This site on a bacterial N-acetyltransferase poses a problem of mixed chemistry: its largely helical surface presents acidic, basic and uncharged side chains, and one small binder must accommodate them all.

Target sequence: MEKNIEVTHTSPEPEEYLALRAAAGLSPRDLEGARIALRNSIFTVVLRDSDKRLIGMGRIIGDGGCFYQIVDIAVSPDHQGKGYSKIIMSEIMNYLDEHAPKNSYASLIADVPADRIYRKYGFDYTAPQSVGMYKNY

Starting minibinder, 64 residues: SRLGKAKKIIEDALKEAQKEGLTKEEIADRLYDINLYLKDNGLIDKEDARELRKFIFKLVKKVN

This is the structural model for those sequences.
Amino acid sequence: MEKNIEVTHTSPEPEEYLALRAAAGLSPRDLEGARIALRNSIFTVVLRDSDKRLIGMGRIIGDGGCFYQIVDIAVSPDHQGKGYSKIIMSEIMNYLDEHAPKNSYASLIADVPADRIYRKYGFDYTAPQSVGMYKNY
Amino acid sequence: SRLGKAKKIIEDALKEAQKEGLTKEEIADRLYDINLYLKDNGLIDKEDARELRKFIFKLVKKVN
């Protein structure tokens, strides 16, 4: 039942993590890369349904002191539009608000139009002084 | 204090939202919008806004 969504902080298994990314339309990741990535999260939030299926997640990576990046914010298509990404974000922001040292930097790449959600938590655009840049390997 | 006044504003807004029958998600959305408004209009500073987000998180967690 939707009211019984479980919020936990234990990393998902690599296979279900990759399946959630694919279902949510995110780019693929190598299985071994996923294993490494999930072992190196600073913080993980996971939403599970009553059958313990992974339906949403978010992660923080970084050095734990100066630079953090929020990655892997994903909600299963069947559960979108129900406020779950806001639950994920509130968990992530509380972790950062409790633990991030003064003057540390947290960033993310926002898919449009989800950028409006992140504004509520104090994120700003880097433009026009800077832009995000990427390279696929 | 500015933070103390801001917490009172948040608490009053929570009570109003519950009287309106808003869902937990709608309540959270409204309370974080108030925090952003207070910060953007200079009514609280960055450090107060950080403390207020922690306060909001705890309050929303208690909503049934």
């Amino acid at each position: 039942m939707e009211k019984n969504i479980e919020v936990t902080h234990t990393s998902p298994e690599p296979e279900e993590y990759l399946a959630l990314r694919a279902a949510a339309g995110l780019s693929p990741r190598d299985l071994e890369g996923a294993r490494i990535a999930l072992r190196n999260s600073i913080f993980t939030v996971v939403l599970r349904d009553s059958d313990k299926r992974l339906i949403g997640m978010g992660r923080i990576i970084g050095d734990g002191g100066c630079f953090y990046q929020i990655v892997d914010i994903a909600v299963s298509p069947d559960h979108q539009g129900k406020g779950y990404s806001k639950i994920i974000m509130s968990e992530i922001m509380n972790y950062l608000d409790e633990h991030a040292p003064k003057n540390s930097y947290a960033s993310l790449i926002a898919d449009v139009p989800a950028d409006r959600i992140y504004r509520k938590y104090g994120f700003d655009y880097t433009a026009p002084q800077s832009v995000g840049m990427y390279k696929n390997y | 204090s500015r933070l103390g006044k801001a917490k009172k504003i948040i608490e009053d807004a929570l009570k109003e939202a519950q009287k309106e029958g808003l869902t937990k998600e709608e309540i959270a959305d409204r309370l974080y919008d108030i925090n952003l408004y207070l910060k953007d209009n200079g009514l609280i500073d960055k450090e107060d806004a950080r403390e207020l987000r922690k306060f909001i998180f705890k309050l929303v967690k208690k909503v049934n």

Initially, the binder's helix 2 pairs D29 and D33 with target lysines, while its helix 3 brings R50, R53 and K54 to target D97. All structures and outcomes here are computed predictions about the interface, not measurements. Each candidate makes substitutions in the baseline, the best binder design so far.

Hypothetically, would R50K make this binder worse at binding the target or better?

Result: Far worse, as predicted. Binder R50 rests against target D97 and hydrogen-bonds to the target backbone at L96, D97 and A100. The lysine candidate cannot be placed reliably, perhaps because an amine cannot reproduce the reach of arginine's broad guanidinium group.

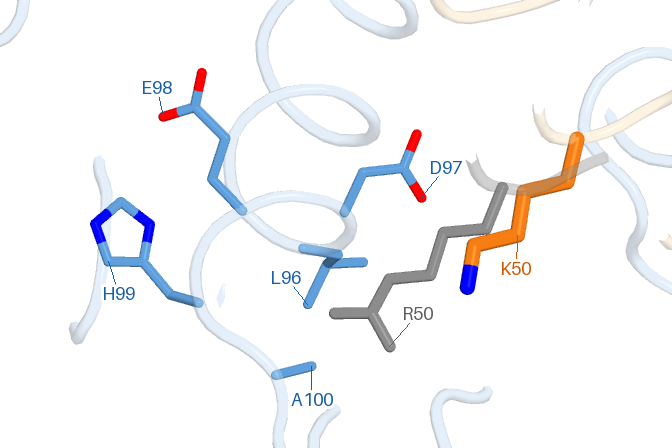
R50K near target L96, D97 and A100, with the old side chain gray, the new one orange and target residues blue. The close-ups each come from a single predicted structure, whose polar contacts are dashed; the description keeps to bonds found in a majority of the models.

Is the E25K variant predicted to be the better binder here?

Result: No, predicted worse. Binder E25, on helix 2, only grazes target K82, G83 and I87. Lysine leaves the docking uncertain, possibly through repulsion from nearby target lysines.

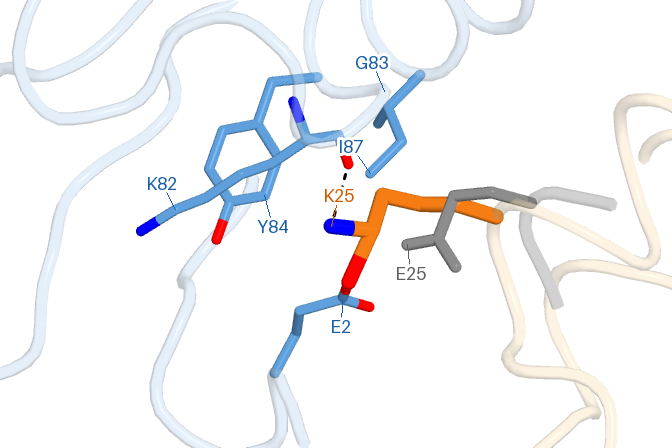
E25K near target K82, G83 and I87.

Consider R53M. Does it raise, lower, or preserve predicted binding?

Result: Lowers it greatly. Binder R53 lies against target D97 and forms a salt bridge with it. Methionine gives no dependable pose, suggesting that a long side chain without charge is insufficient.

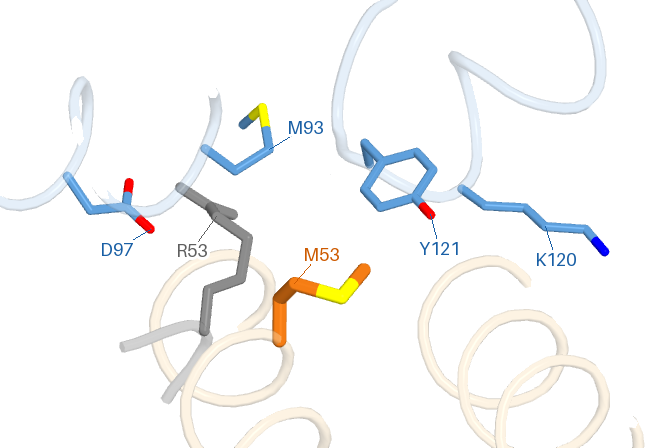
R53M near target M93 and D97.

Is the binder predicted to be worse after F57K than the baseline is?

Result: Yes, far worse. Binder F57, on helix 3, covers target S90, E91 and N94. Flexible, charged lysine probably cannot replace that flat ring, and the candidate's placement is unresolved.

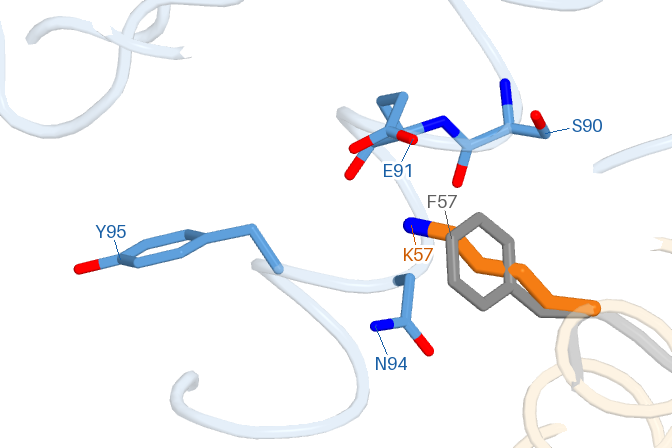
F57K, overlaid on the baseline pose, near target S90, E91 and N94.

Would D29E, D33Q, R53I and F57W together make predicted binding worse or better?

Result: Far worse. In the baseline, binder D29 forms salt bridges with target K86 and K120, binder D33 with K120, and binder R53 with D97. This candidate alters all those residues, enlarges the ring at 57 and has no reliable pose. Lost charge pairing is a plausible cause, but no substitution is isolated.

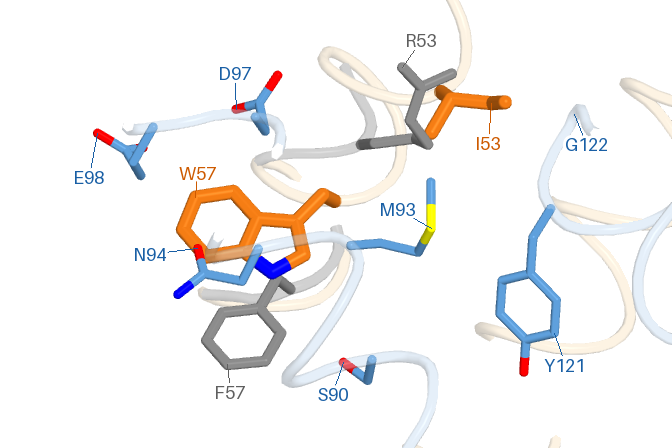
F57W and R53I near target S90, N94 and D97.

Is the R53N variant predicted to be the better binder?

Result: No, predicted far worse. Asparagine is polar but short and neutral, and the docking becomes uncertain. As with methionine, losing the salt bridge to target D97 is the likely cost.

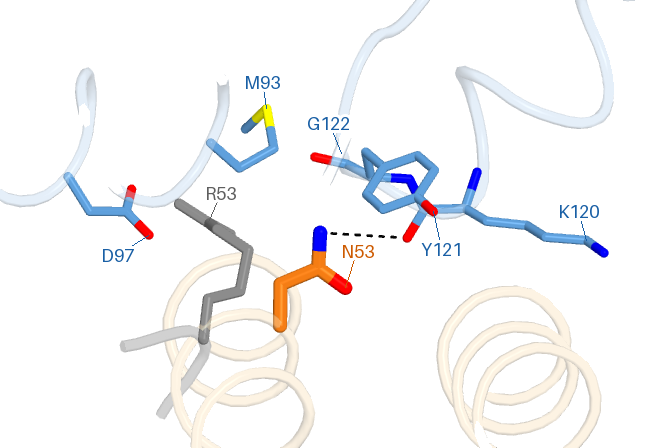
R53N near target M93 and D97.

Consider L36I. Does it raise, lower, or preserve modelled binding?

Result: Lowers it. Binder L36, on helix 2, only brushes target R119 and K120, yet its isomer yields no trustworthy placement. Such faint contacts do not explain the decline.

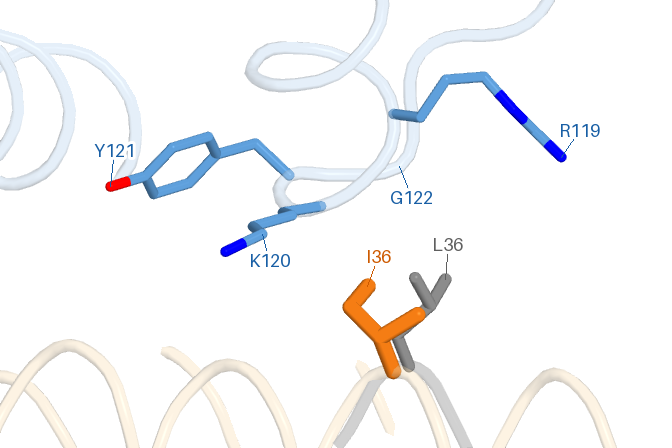
L36I near target R119 and K120.

Is the binder expected to be worse than the baseline after D29E, K54R, F57Y and K61R?

Result: Yes, worse. Binder D29 pairs with the target lysines, and on helix 3, K54 meets target D97 and E98, F57 covers target S90, E91 and N94, and K61 skims target E91. Every charge is retained, yet the pose becomes doubtful. Side-chain geometry may matter, though the individual effects cannot be separated.

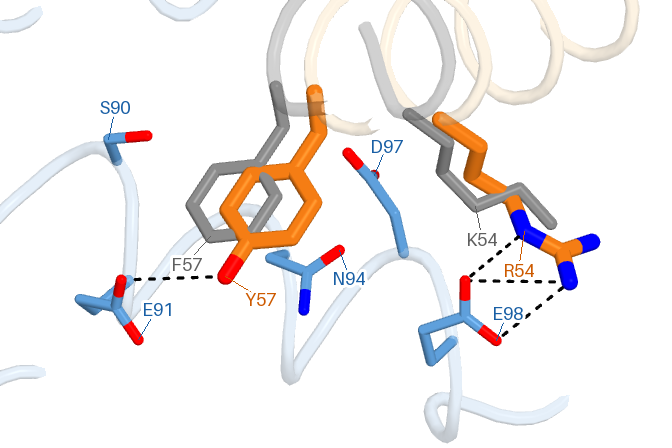
F57Y and K54R near target E91, N94, D97 and E98.

Hypothetically, would E25Q, R53Y, F57Y and K58Y make this binder worse or better?

Result: Far worse in the prediction. Binder E25 and K58 make only marginal contacts, the latter with target E98, while R53 and F57 are closely engaged. No credible pose emerges. Removing arginine's bridge to target D97 may contribute, as the single substitutions at 53 suggest.

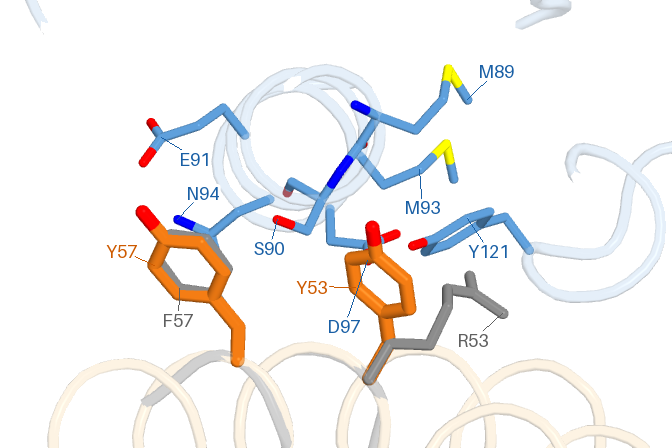
R53Y and F57Y, overlaid on the baseline pose, near target S90, N94 and D97.

Is the variant with D29N, L36A, R50G and R53Q predicted to be the better binder?

Result: No, predicted far worse. It removes charges facing target K86, K120 and D97, deletes the side chain that grips the target backbone, and shortens binder residue 36. Any of these losses could underlie its uncertain placement.

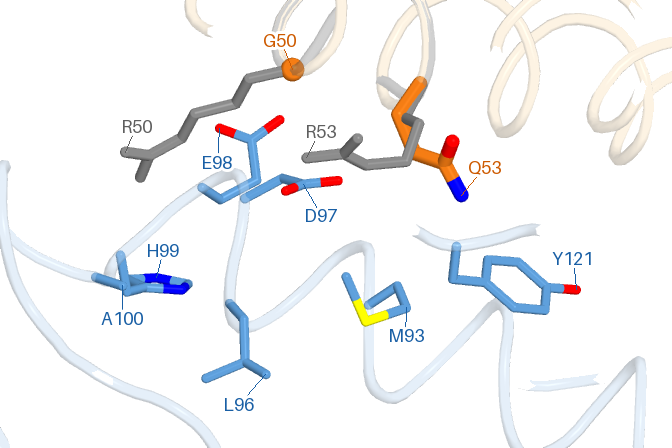
R50G and R53Q, overlaid on the baseline pose, near target L96, D97 and A100.

Consider F57Y alone. Does it raise, lower, or preserve predicted binding?

Result: Raises it. Tyrosine keeps the ring's contacts with target S90, E91 and N94 and adds a hydrogen bond to E91, the likely source of the gain. Accompanying substitutions apparently masked this benefit earlier. This candidate becomes the baseline.

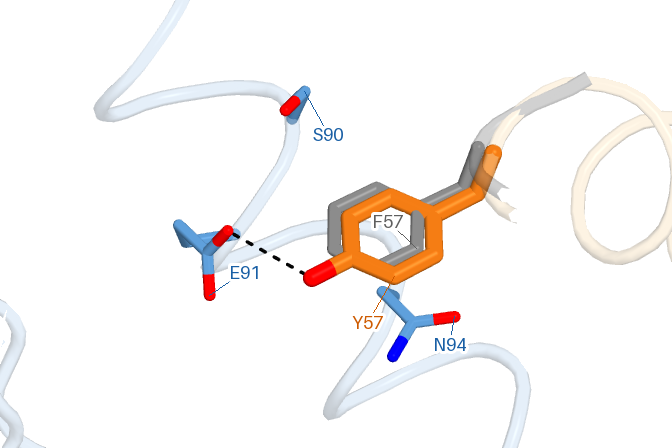
F57Y near target S90, E91 and N94.

Is the binder predicted to be worse after E25I than the baseline is?

Result: No, far better. In the current baseline, binder E25 leans on target K86 and forms a salt bridge with it. Isoleucine instead nestles against target G83, Y84 and I87, while binder D29 gains a bridge to target K120 and binder Y32 gains contact with target S90. Nonpolar packing seems to seat helix 2 better. E25I is carried forward.

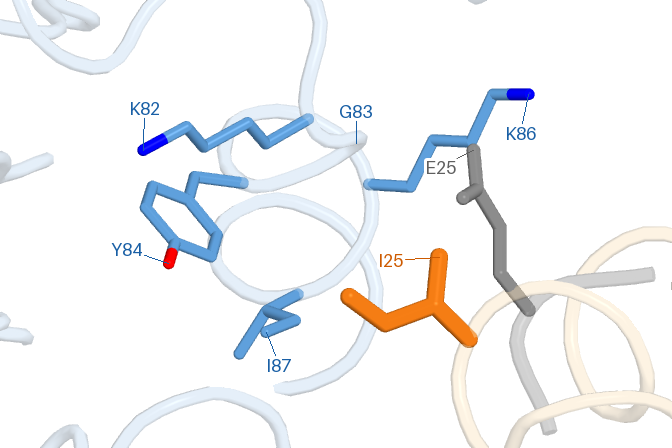
E25I near target G83, Y84, K86 and I87.

Would I25W, D29E, Y32I and R53W together make predicted binding worse or better?

Result: Far worse. These substitutions replace the newly seated isoleucine, the charged residues at 29 and 53, and the helix 2 ring that meets target S90 and Y121. The candidate cannot be docked with confidence. Tryptophan's bulk and the lost positive charge are both possible causes.

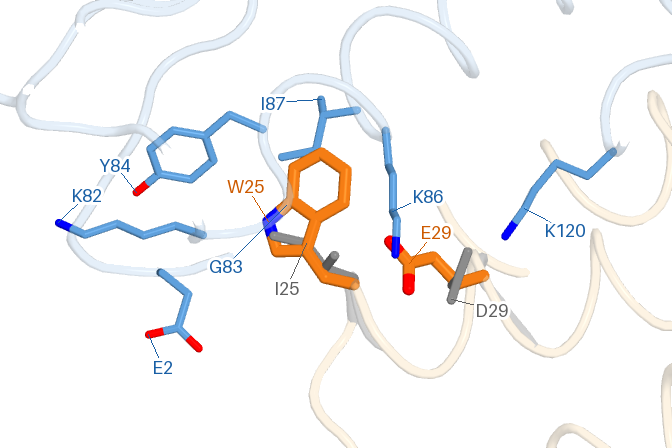
I25W and D29E, overlaid on the baseline pose, near target Y84, K86, I87 and K120.

Is the D29Y variant predicted to be the better binder here?

Result: No, predicted far worse. Binder D29 sits against target K86 and bridges both K86 and K120. A large neutral ring cannot form those salt bridges, which probably explains the unresolved pose.

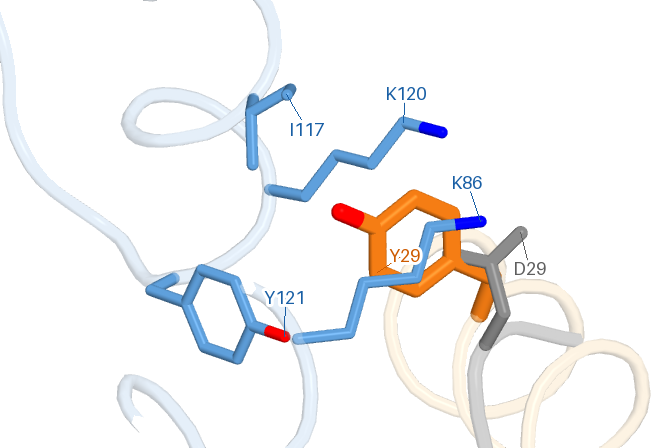
D29Y near target K86 and K120.

Consider T23S, K24I, L36F and D40E. Do they raise, lower, or preserve predicted binding?

Result: They raise it. On binder helix 2, L36 by now rests on target K120, whereas F36 spans both R119 and K120. Binder D40's salt bridge to target R119 fades to a glancing contact with E40. Binder loop residue 23 loses its faint touch on target E2, residue 24 grazes target E2 instead of M1, and binder N64 settles against M1. The ring may offer the long basic side chains more surface, but its share is not isolated. All four substitutions join the baseline.

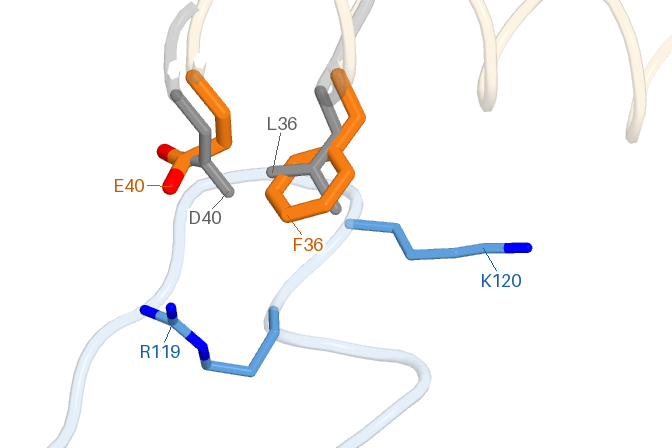
L36F and D40E near target R119 and K120.

Is the binder predicted to be worse after R50K than this updated baseline is?

Result: Yes, far worse. Lysine still contacts target D97 but loses the hydrogen bonds to the backbone of L96, D97 and A100, and binder R53 loses its packing against D97. This suggests that arginine's hydrogen-bonding geometry matters beyond its charge.

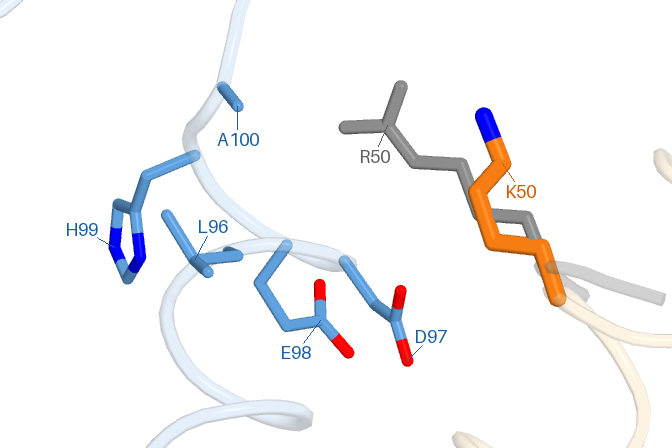
R50K near target L96, D97 and A100.

Hypothetically, would I24V, D29E, Y32F and R50L make this binder worse or better?

Result: Far worse in the prediction. Leucine's side chain cannot hydrogen-bond to the target backbone as binder R50 does, a plausible reason for the unreliable pose. However, peripheral I24, lysine-bridging D29 and the Y32 ring also change, so the cause remains open.

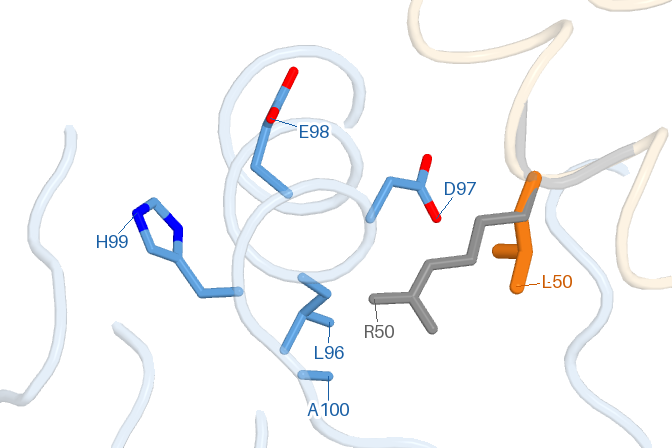
R50L, overlaid on the baseline pose, near target L96, D97 and A100.

The best design overall carries T23S, K24I, E25I, L36F, D40E and F57Y. Its interface is modelled with confidence, and it is predicted to bind far better than the starting design.

Final sequence: SRLGKAKKIIEDALKEAQKEGLSIIEIADRLYDINFYLKENGLIDKEDARELRKFIYKLVKKVN

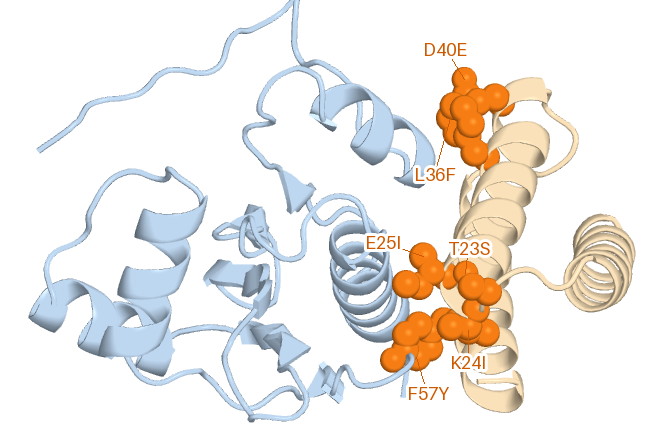
The final complex, with the target pale blue, the binder pale orange and side chains that differ from the start as orange spheres.

On binder helix 2, the predictions favor nonpolar isoleucine at 25 against target G83, Y84 and I87, and aspartate at 29 to bridge target K86 and K120. The best design also keeps binder Y32 against target S90 and Y121, pairs binder D33 with target K120, and lays binder F36 across target R119 and K120, although none of these three choices is tested alone.

On binder helix 3, they favor arginine at 50 for hydrogen bonds to the target backbone, arginine at 53 for target D97, and tyrosine at 57 for ring packing plus a hydrogen bond to target E91. Binder K54 and K61 meet the same acidic stretch. The predictions argue against replacing either arginine, putting lysine at 25 or 57, isoleucine at 36 or tyrosine at 29, and assuming that a side chain of the same charge will do the same job.